# Varying a nanobody against ribosomal protein uL4

The target is uL4, a protein of the large subunit of the bacterial ribosome.

Target sequence: MPKVTLFNIAGEQIGEIELSDDVFGVEVRPDIMHRAVVNYLANQRQGTANTLTRAEVAGGGRKPWRQKGTGRARHGSIRSPLWRKGGVIFGPKPRSFKSTMPKKLKRLALKSALSAKVVENELIVIDSLSMEAPKTKEMVSILKNLNADKKSLIVIAAKDENVEKSARNLPSVKTTYVNTLNTYDILNHDNLIMTKEAAELVEEVYAG

Starting nanobody: EVQLVESGGGLVQAGGSLRLSCVASGISFSTYMMAWYRQPPGNERDWVATIIRKHLWYADSVKGRFTVSRDNAKNTLYLQMNSLEPEDTATYYCWDIKRNIWGQGTLVTVSS

Predicted structure:
Amino acid sequence: MPKVTLFNIAGEQIGEIELSDDVFGVEVRPDIMHRAVVNYLANQRQGTANTLTRAEVAGGGRKPWRQKGTGRARHGSIRSPLWRKGGVIFGPKPRSFKSTMPKKLKRLALKSALSAKVVENELIVIDSLSMEAPKTKEMVSILKNLNADKKSLIVIAAKDENVEKSARNLPSVKTTYVNTLNTYDILNHDNLIMTKEAAELVEEVYAG
Amino acid sequence: EVQLVESGGGLVQAGGSLRLSCVASGISFSTYMMAWYRQPPGNERDWVATIIRKHLWYADSVKGRFTVSRDNAKNTLYLQMNSLEPEDTATYYCWDIKRNIWGQGTLVTVSS
């Protein structure tokens, strides 16, 4: 059972919290985490393509991308794809990871990422984080008190505009909440900062 | 605009070593999210290794034999391959995961 120190926003050690083995103590699976990151980024690119495709679909609801202008039909043509305009076609893409990753594997990847953060001593749990108004200087002070001046992901239990706005102008800080937490963000930050409430909710959501 | 060029492939006897390089060119480059893949002859492309920030991950088939490192000053990612086996014969590609950019590949042939 992973045990971590509980801090307050002043950086004082105010206790110790025991985390669930099922969420924060699972075997770290690098292959699954790799797939989750690739899947996340591929879906973000598809979202951009979906914007273009949505404009086409709005024009008729048909299959607007008959691939006539996209070049996909030309890949299997009798003309050599290696000599296409603008140069050589570079190596094959990885197997498609888009939208094919099962939910159970995505959950395992997230638990693996959380567990890796615990093992690496990169998880910081604080008792609470609340701000009466958005103040970037206060957020910087809190992060300094926690020795979290590297790239940091802050996880709160539910959306909090003051916390989000306090971090918005800090390029090394991202805020998220339990319902939007994902494997890519966890791995793309040096520090993972969670409120106690957020950690407990993560354990409830990802148990099993 | 950003290009990746692999080099260092070649013919090597089983048990031997090679070091592959992947040189990146472009403006404001970081090698924090990179991967190595390989495509054996007649087969699909397989994951070899990943680097995300300070974390290094390896496929089970290469763990303990292959090592990824990087030199950010040279915009270069390395794959050190030791104790090579004939099953390691493949075209090796580096991949910038975030930008979705692949290199041309470098062929590694391991003879028995």

All structures and binding effects here are computed predictions, not measurements. Residues are numbered sequentially along each chain, without an antibody numbering scheme.

The nanobody starts out lying across a helical face of uL4. Its framework residues Y37 and W47, with CDR2 residues T50 and W57, surround target H34. Its CDR1 residue M33 rests on target Y184 and N188, while CDR3 follows target V38, L41 and R45. Binder residues 53 to 55 face a charged patch that includes target E120, E122, K151 and D190.

Each variant is compared with the baseline, the best design so far, which is initially this nanobody.

## 1. N100->E

For N100->E in CDR3, the predicted binding verdict is unfavorable. Glutamate keeps asparagine's contact with target R45 and adds salt bridges to target R45 and K93. However, binder I97 loses its backbone hydrogen bond to target R45, a cost the new charge pairs may not repay. N100 stays.

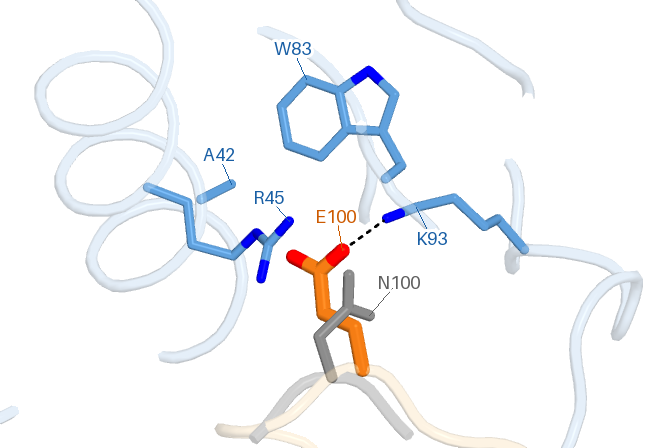
N100->E near target R45 and K93, with the old side chain gray, the new one orange and target residues blue. Throughout, dashed lines are the polar contacts of just the one model drawn; the description keeps to bonds found in a majority of the models.

## 2. I97->Q

I97->Q in CDR3 is predicted to disfavor complex formation. Glutamine still touches target L41 and hydrogen-bonds to target Y184, but the backbone hydrogen bond to target R45 disappears. The pose shifts, and binder Y37 loses its hydrogen bond to target H34. A polar amide may suit the leucine surface less well, and I97 stays.

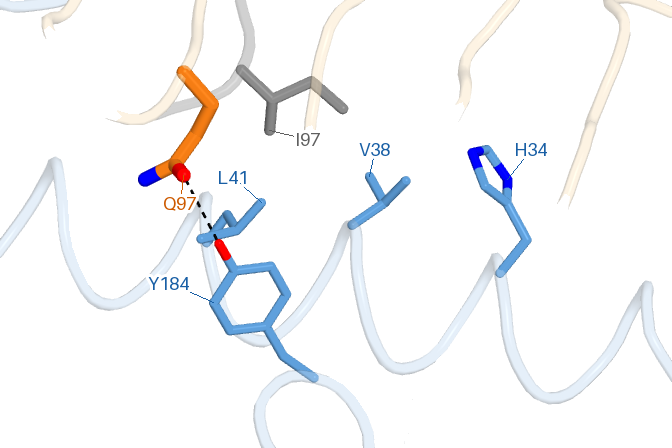
I97->Q with target H34, V38, L41 and Y184.

## 3. W57->Y, I97->T and N100->D

Should W57->Y, I97->T and N100->D be adopted together, the target is expected to be held much more weakly. The original residues cover target P30, M33, H34, L187, L41 and R45. The variant cannot be placed reliably, so its contacts are unknown and no single substitution can be blamed. None is kept.

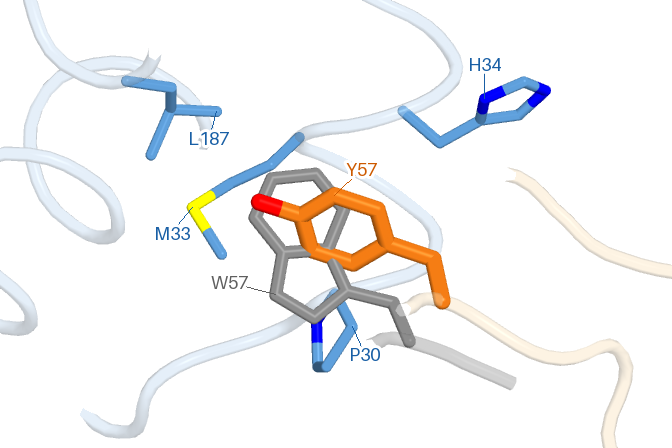
W57->Y with target P30, M33, H34 and L187.

## 4. R53->W

In predicted binding, R53->W in CDR2 makes the nanobody inferior to the baseline. Arginine forms a salt bridge with target D190, though it lies near the like charge of target K151. Tryptophan touches both and hydrogen-bonds to D190, but loses target N188 and H189 as the pose shifts. Its rigid bulk may fit poorly here, and R53 stays.

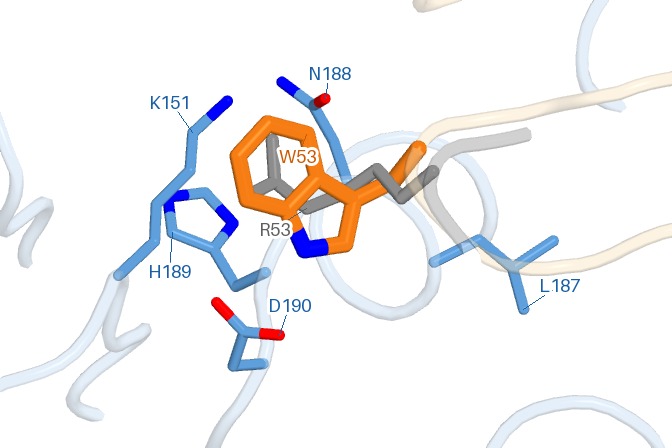
R53->W with target K151, N188, H189 and D190.

## 5. M33->T

The computed verdict on M33->T in CDR1 is strongly favorable. Methionine lies against target Y184 and N188, whereas threonine contacts target L41 and Y184 and hydrogen-bonds to the latter. Binder I52 now also reaches target Y184 and N188, and binder W47 gains a hydrogen bond to target H34. A short side chain with a hydroxyl seems to let the surfaces settle together. This becomes the baseline.

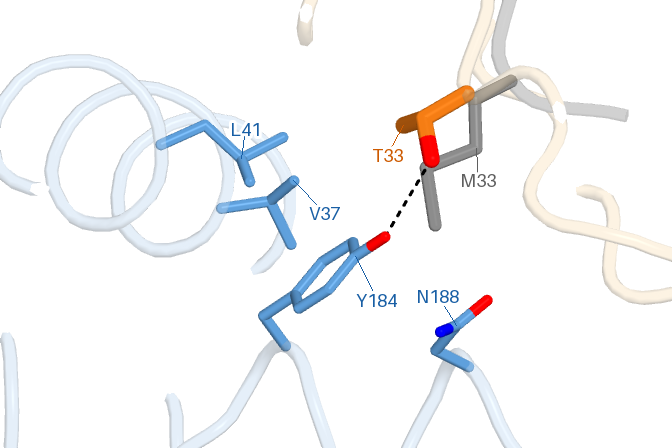
M33->T with target V37, L41, Y184 and N188.

## 6. I97->Y

I97->Y is expected to disfavor complex formation. In the new baseline, isoleucine contacts target V38 and L41, and its backbone hydrogen-bonds to target R45. Tyrosine retains only L41, and the shifted pose separates binder Y37 from target H34. The ring is probably too large for this spot, so I97 remains.

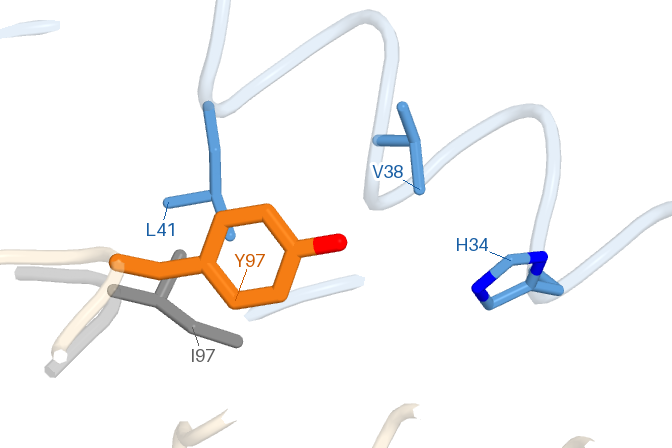
I97->Y with target H34, V38 and L41.

## 7. R53->G

With R53->G, the target is predicted to be held about as tightly. Glycine only grazes target N188, the pose shifts, and the salt bridge to target D190 is gone. So is the repulsion from target K151, which may offset that loss. The baseline is unchanged.

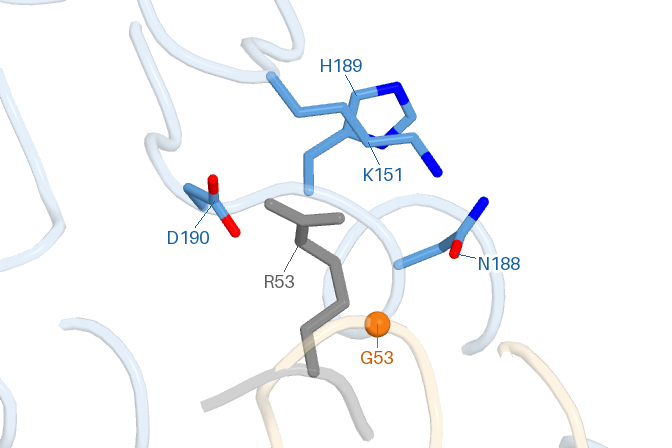
R53->G with target K151, N188, H189 and D190.

## 8. A35->S, R53->G and N100->I

Together, A35->S, R53->G and N100->I leave the nanobody far inferior to the baseline in modelled binding. The pose is different. CDR1 alanine brushes target H34, but serine has no consistent partner. Glycine again only grazes target N188, and isoleucine still touches target R45. Since R53->G alone is neutral, suspicion falls on the other substitutions or the combination. None is carried forward.

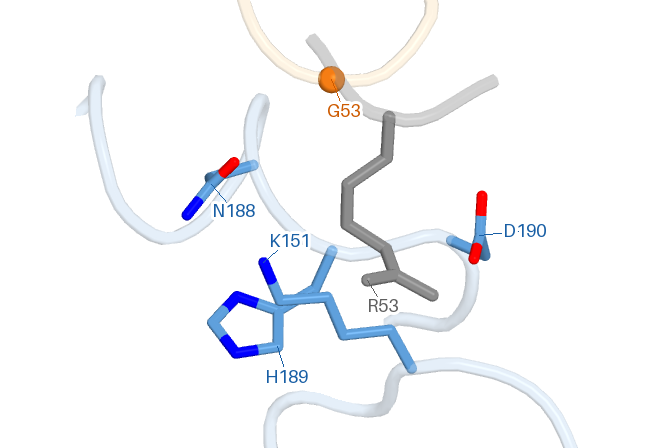
R53->G, one of this variant's substitutions, with target K151, N188, H189 and D190.

## 9. W95->D

For W95->D in CDR3, the predicted verdict is unfavorable. Tryptophan rests against target V38 and F97, while aspartate makes no lasting contact and the nanobody binds in another pose. A small charged group presumably cannot replace a broad ring against these nonpolar residues. W95 stays.

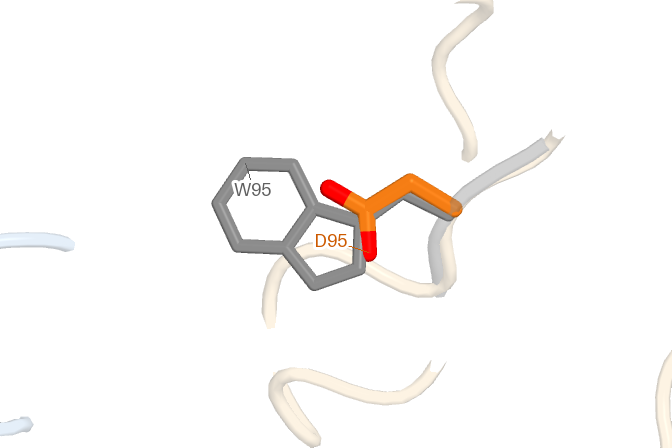
W95->D, with the old binder overlaid on the new pose and no target residue close enough to draw.

## 10. I97->A

I97->A is predicted to strongly disfavor complex formation. Alanine keeps target L41 but loses target V38 and the backbone hydrogen bond to target R45. The pose shifts, parting binder Y37 from target H34. With glutamine and tyrosine also faring worse, the site appears to need isoleucine's size as well as its nonpolar character. I97 is retained.

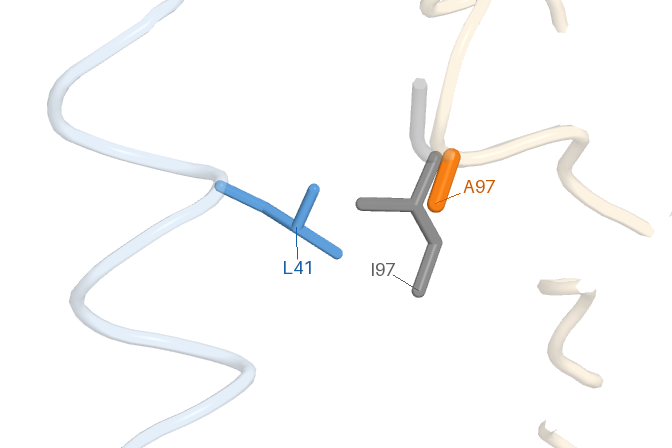
I97->A with target L41, the old binder overlaid on the new pose.

## 11. H55->Y

Should H55->Y be adopted in CDR2, the modelled hold on the target becomes much weaker. Histidine hydrogen-bonds to target K117, E122 and the backbone of L187. Tyrosine trades these for a hydrogen bond to target E120 and packing against E120 and L187. The larger ring may push the nanobody out of position, since binder Y37 again leaves target H34. H55 stays.

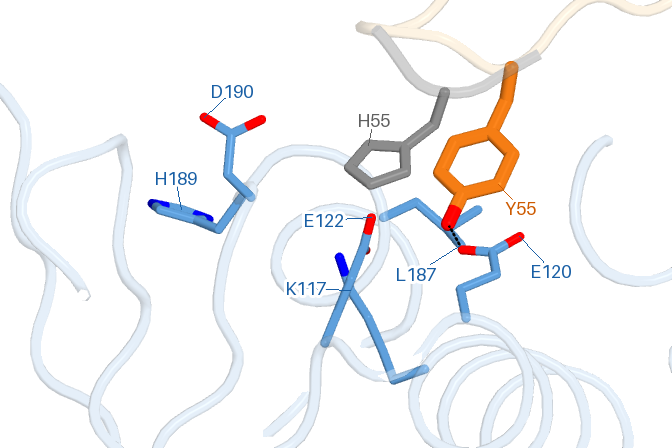
H55->Y with target K117, E120, E122 and L187.

## 12. N100->I

N100->I alone makes the nanobody far inferior to the baseline in predicted binding, so it could account for the result of variant 8. Both side chains touch target R45. The pose shifts and binder W95 gains contact with target P94, but the contacts do not explain so large a drop. N100 is kept.

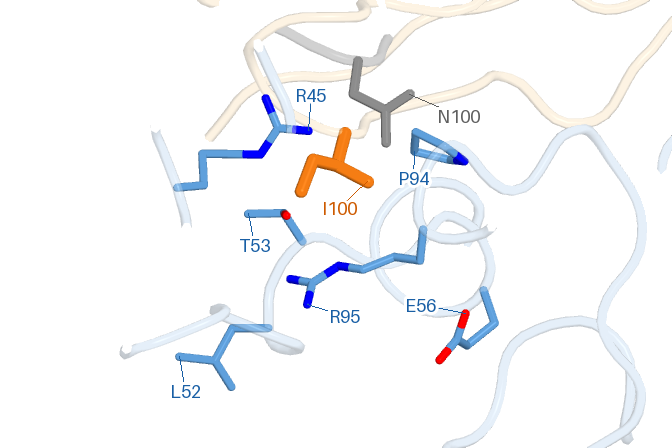
N100->I with target R45, P94 and R95.

## 13. T33->A

The computed verdict on T33->A is strongly unfavorable. Alanine still touches target Y184 but loses the hydrogen bond to it and the contact with target L41. The pose shifts, again separating binder Y37 from target H34. Threonine's advantage over methionine therefore seems to come from its hydroxyl and branched shape, beyond simply being smaller. T33 stays.

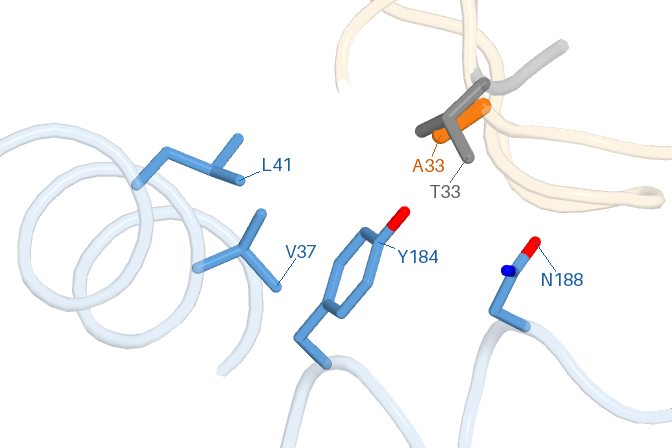
T33->A with target V37, L41, Y184 and N188.

## 14. R53->M

R53->M is expected to leave complex formation essentially unaffected. Methionine lies against target K151, N188 and H189, giving up both the attraction to target D190 and the repulsion from K151. As with glycine, arginine's charge appears to offer little net benefit. The baseline stands.

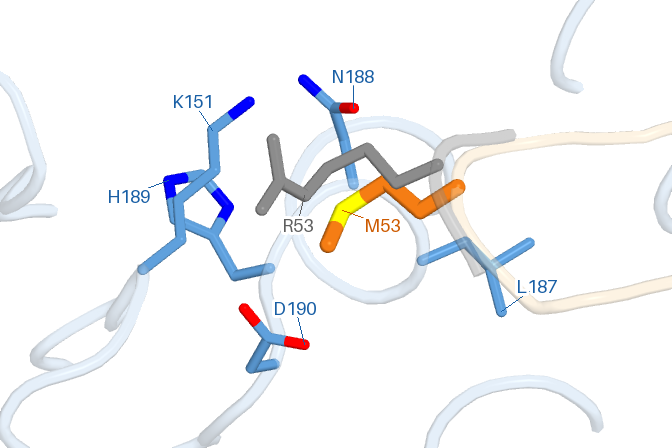
R53->M with target K151, N188, H189 and D190.

## 15. R53->N, K54->R and H55->K

Should R53->N, K54->R and H55->K be adopted together, the target is predicted to be held more tightly. The pose shifts, and binder N53 hydrogen-bonds to target D190 without repelling target K151. Binder R54 takes over the salt bridge to D190, though like lysine it sits near the positive target K150. Binder K55 replaces histidine's hydrogen bonds with salt bridges to target E120 and E122.

The loop's charges plausibly match the acidic residues better, but no substitution can be credited individually. All three enter the baseline.

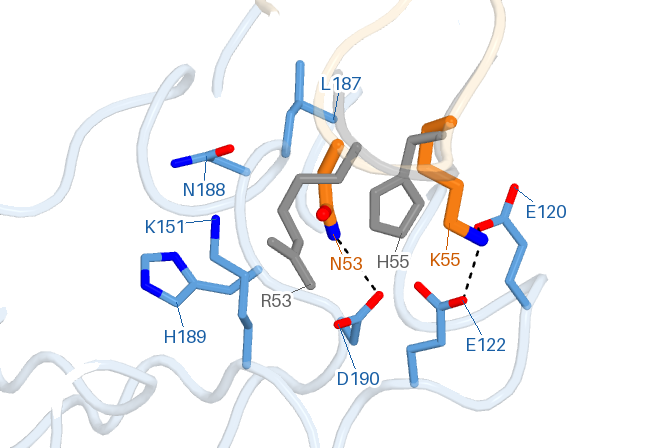
R53->N and H55->K with target E120, E122, K151, N188 and D190.

## 16. W57->L

In predicted binding, W57->L in CDR2 makes the nanobody superior to the baseline. Tryptophan now contacts target P30, M33 and L187, no longer reaching target H34. Leucine keeps P30 and M33, gives up L187 and recovers H34, while binder N53 gains a hydrogen bond to the backbone of target N188. The smaller nonpolar side chain may fit the shifted pose better. It is kept.

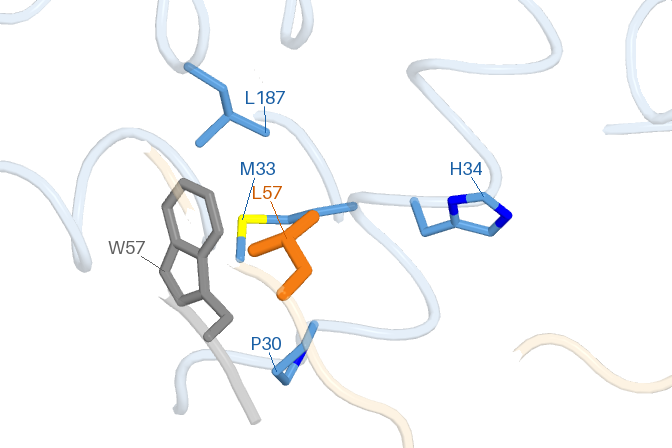
W57->L with target P30, M33, H34 and L187.

## The final design and what uL4 favors

The best design carries M33->T, R53->N, K54->R, H55->K and W57->L. Its predicted binding is far better than that of the start, and its interface is modelled with confidence.

Final sequence: EVQLVESGGGLVQAGGSLRLSCVASGISFSTYTMAWYRQPPGNERDWVATIINRKLLYADSVKGRFTVSRDNAKNTLYLQMNSLEPEDTATYYCWDIKRNIWGQGTLVTVSS

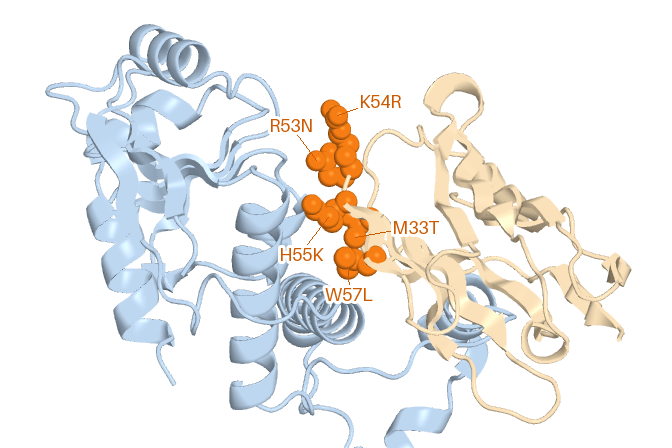
The final complex, with the target pale blue, the binder pale orange and side chains that differ from the start as orange spheres.

On the helical face, the predictions favor closely sized side chains. Binder position 33 does best with threonine, which touches target L41 and hydrogen-bonds to target Y184. Binder I97 and W95 supply nonpolar cover around target V38, and leucine at binder 57 suits target P30, M33 and H34. Binder Y37, W47 and T50 hydrogen-bond to target H34. They are never varied, but the Y37 bond disappears in several variants predicted to be weaker.

At the charged patch, the predictions favor binder N53, R54 and K55 as a set, facing target D190, E122 and E120. Binder position 53 does not need a positive charge, and asparagine remains the preferred residue at binder 100, beside target R45.

The predictions argue against large aromatic rings at binder 53, 55 and 97, alanine at 33 or 97, glutamine at 97, aspartate at 95, and glutamate or isoleucine at 100. A new salt bridge or hydrogen bond is not enough to expect a gain when it comes at the expense of existing contacts along the helical face.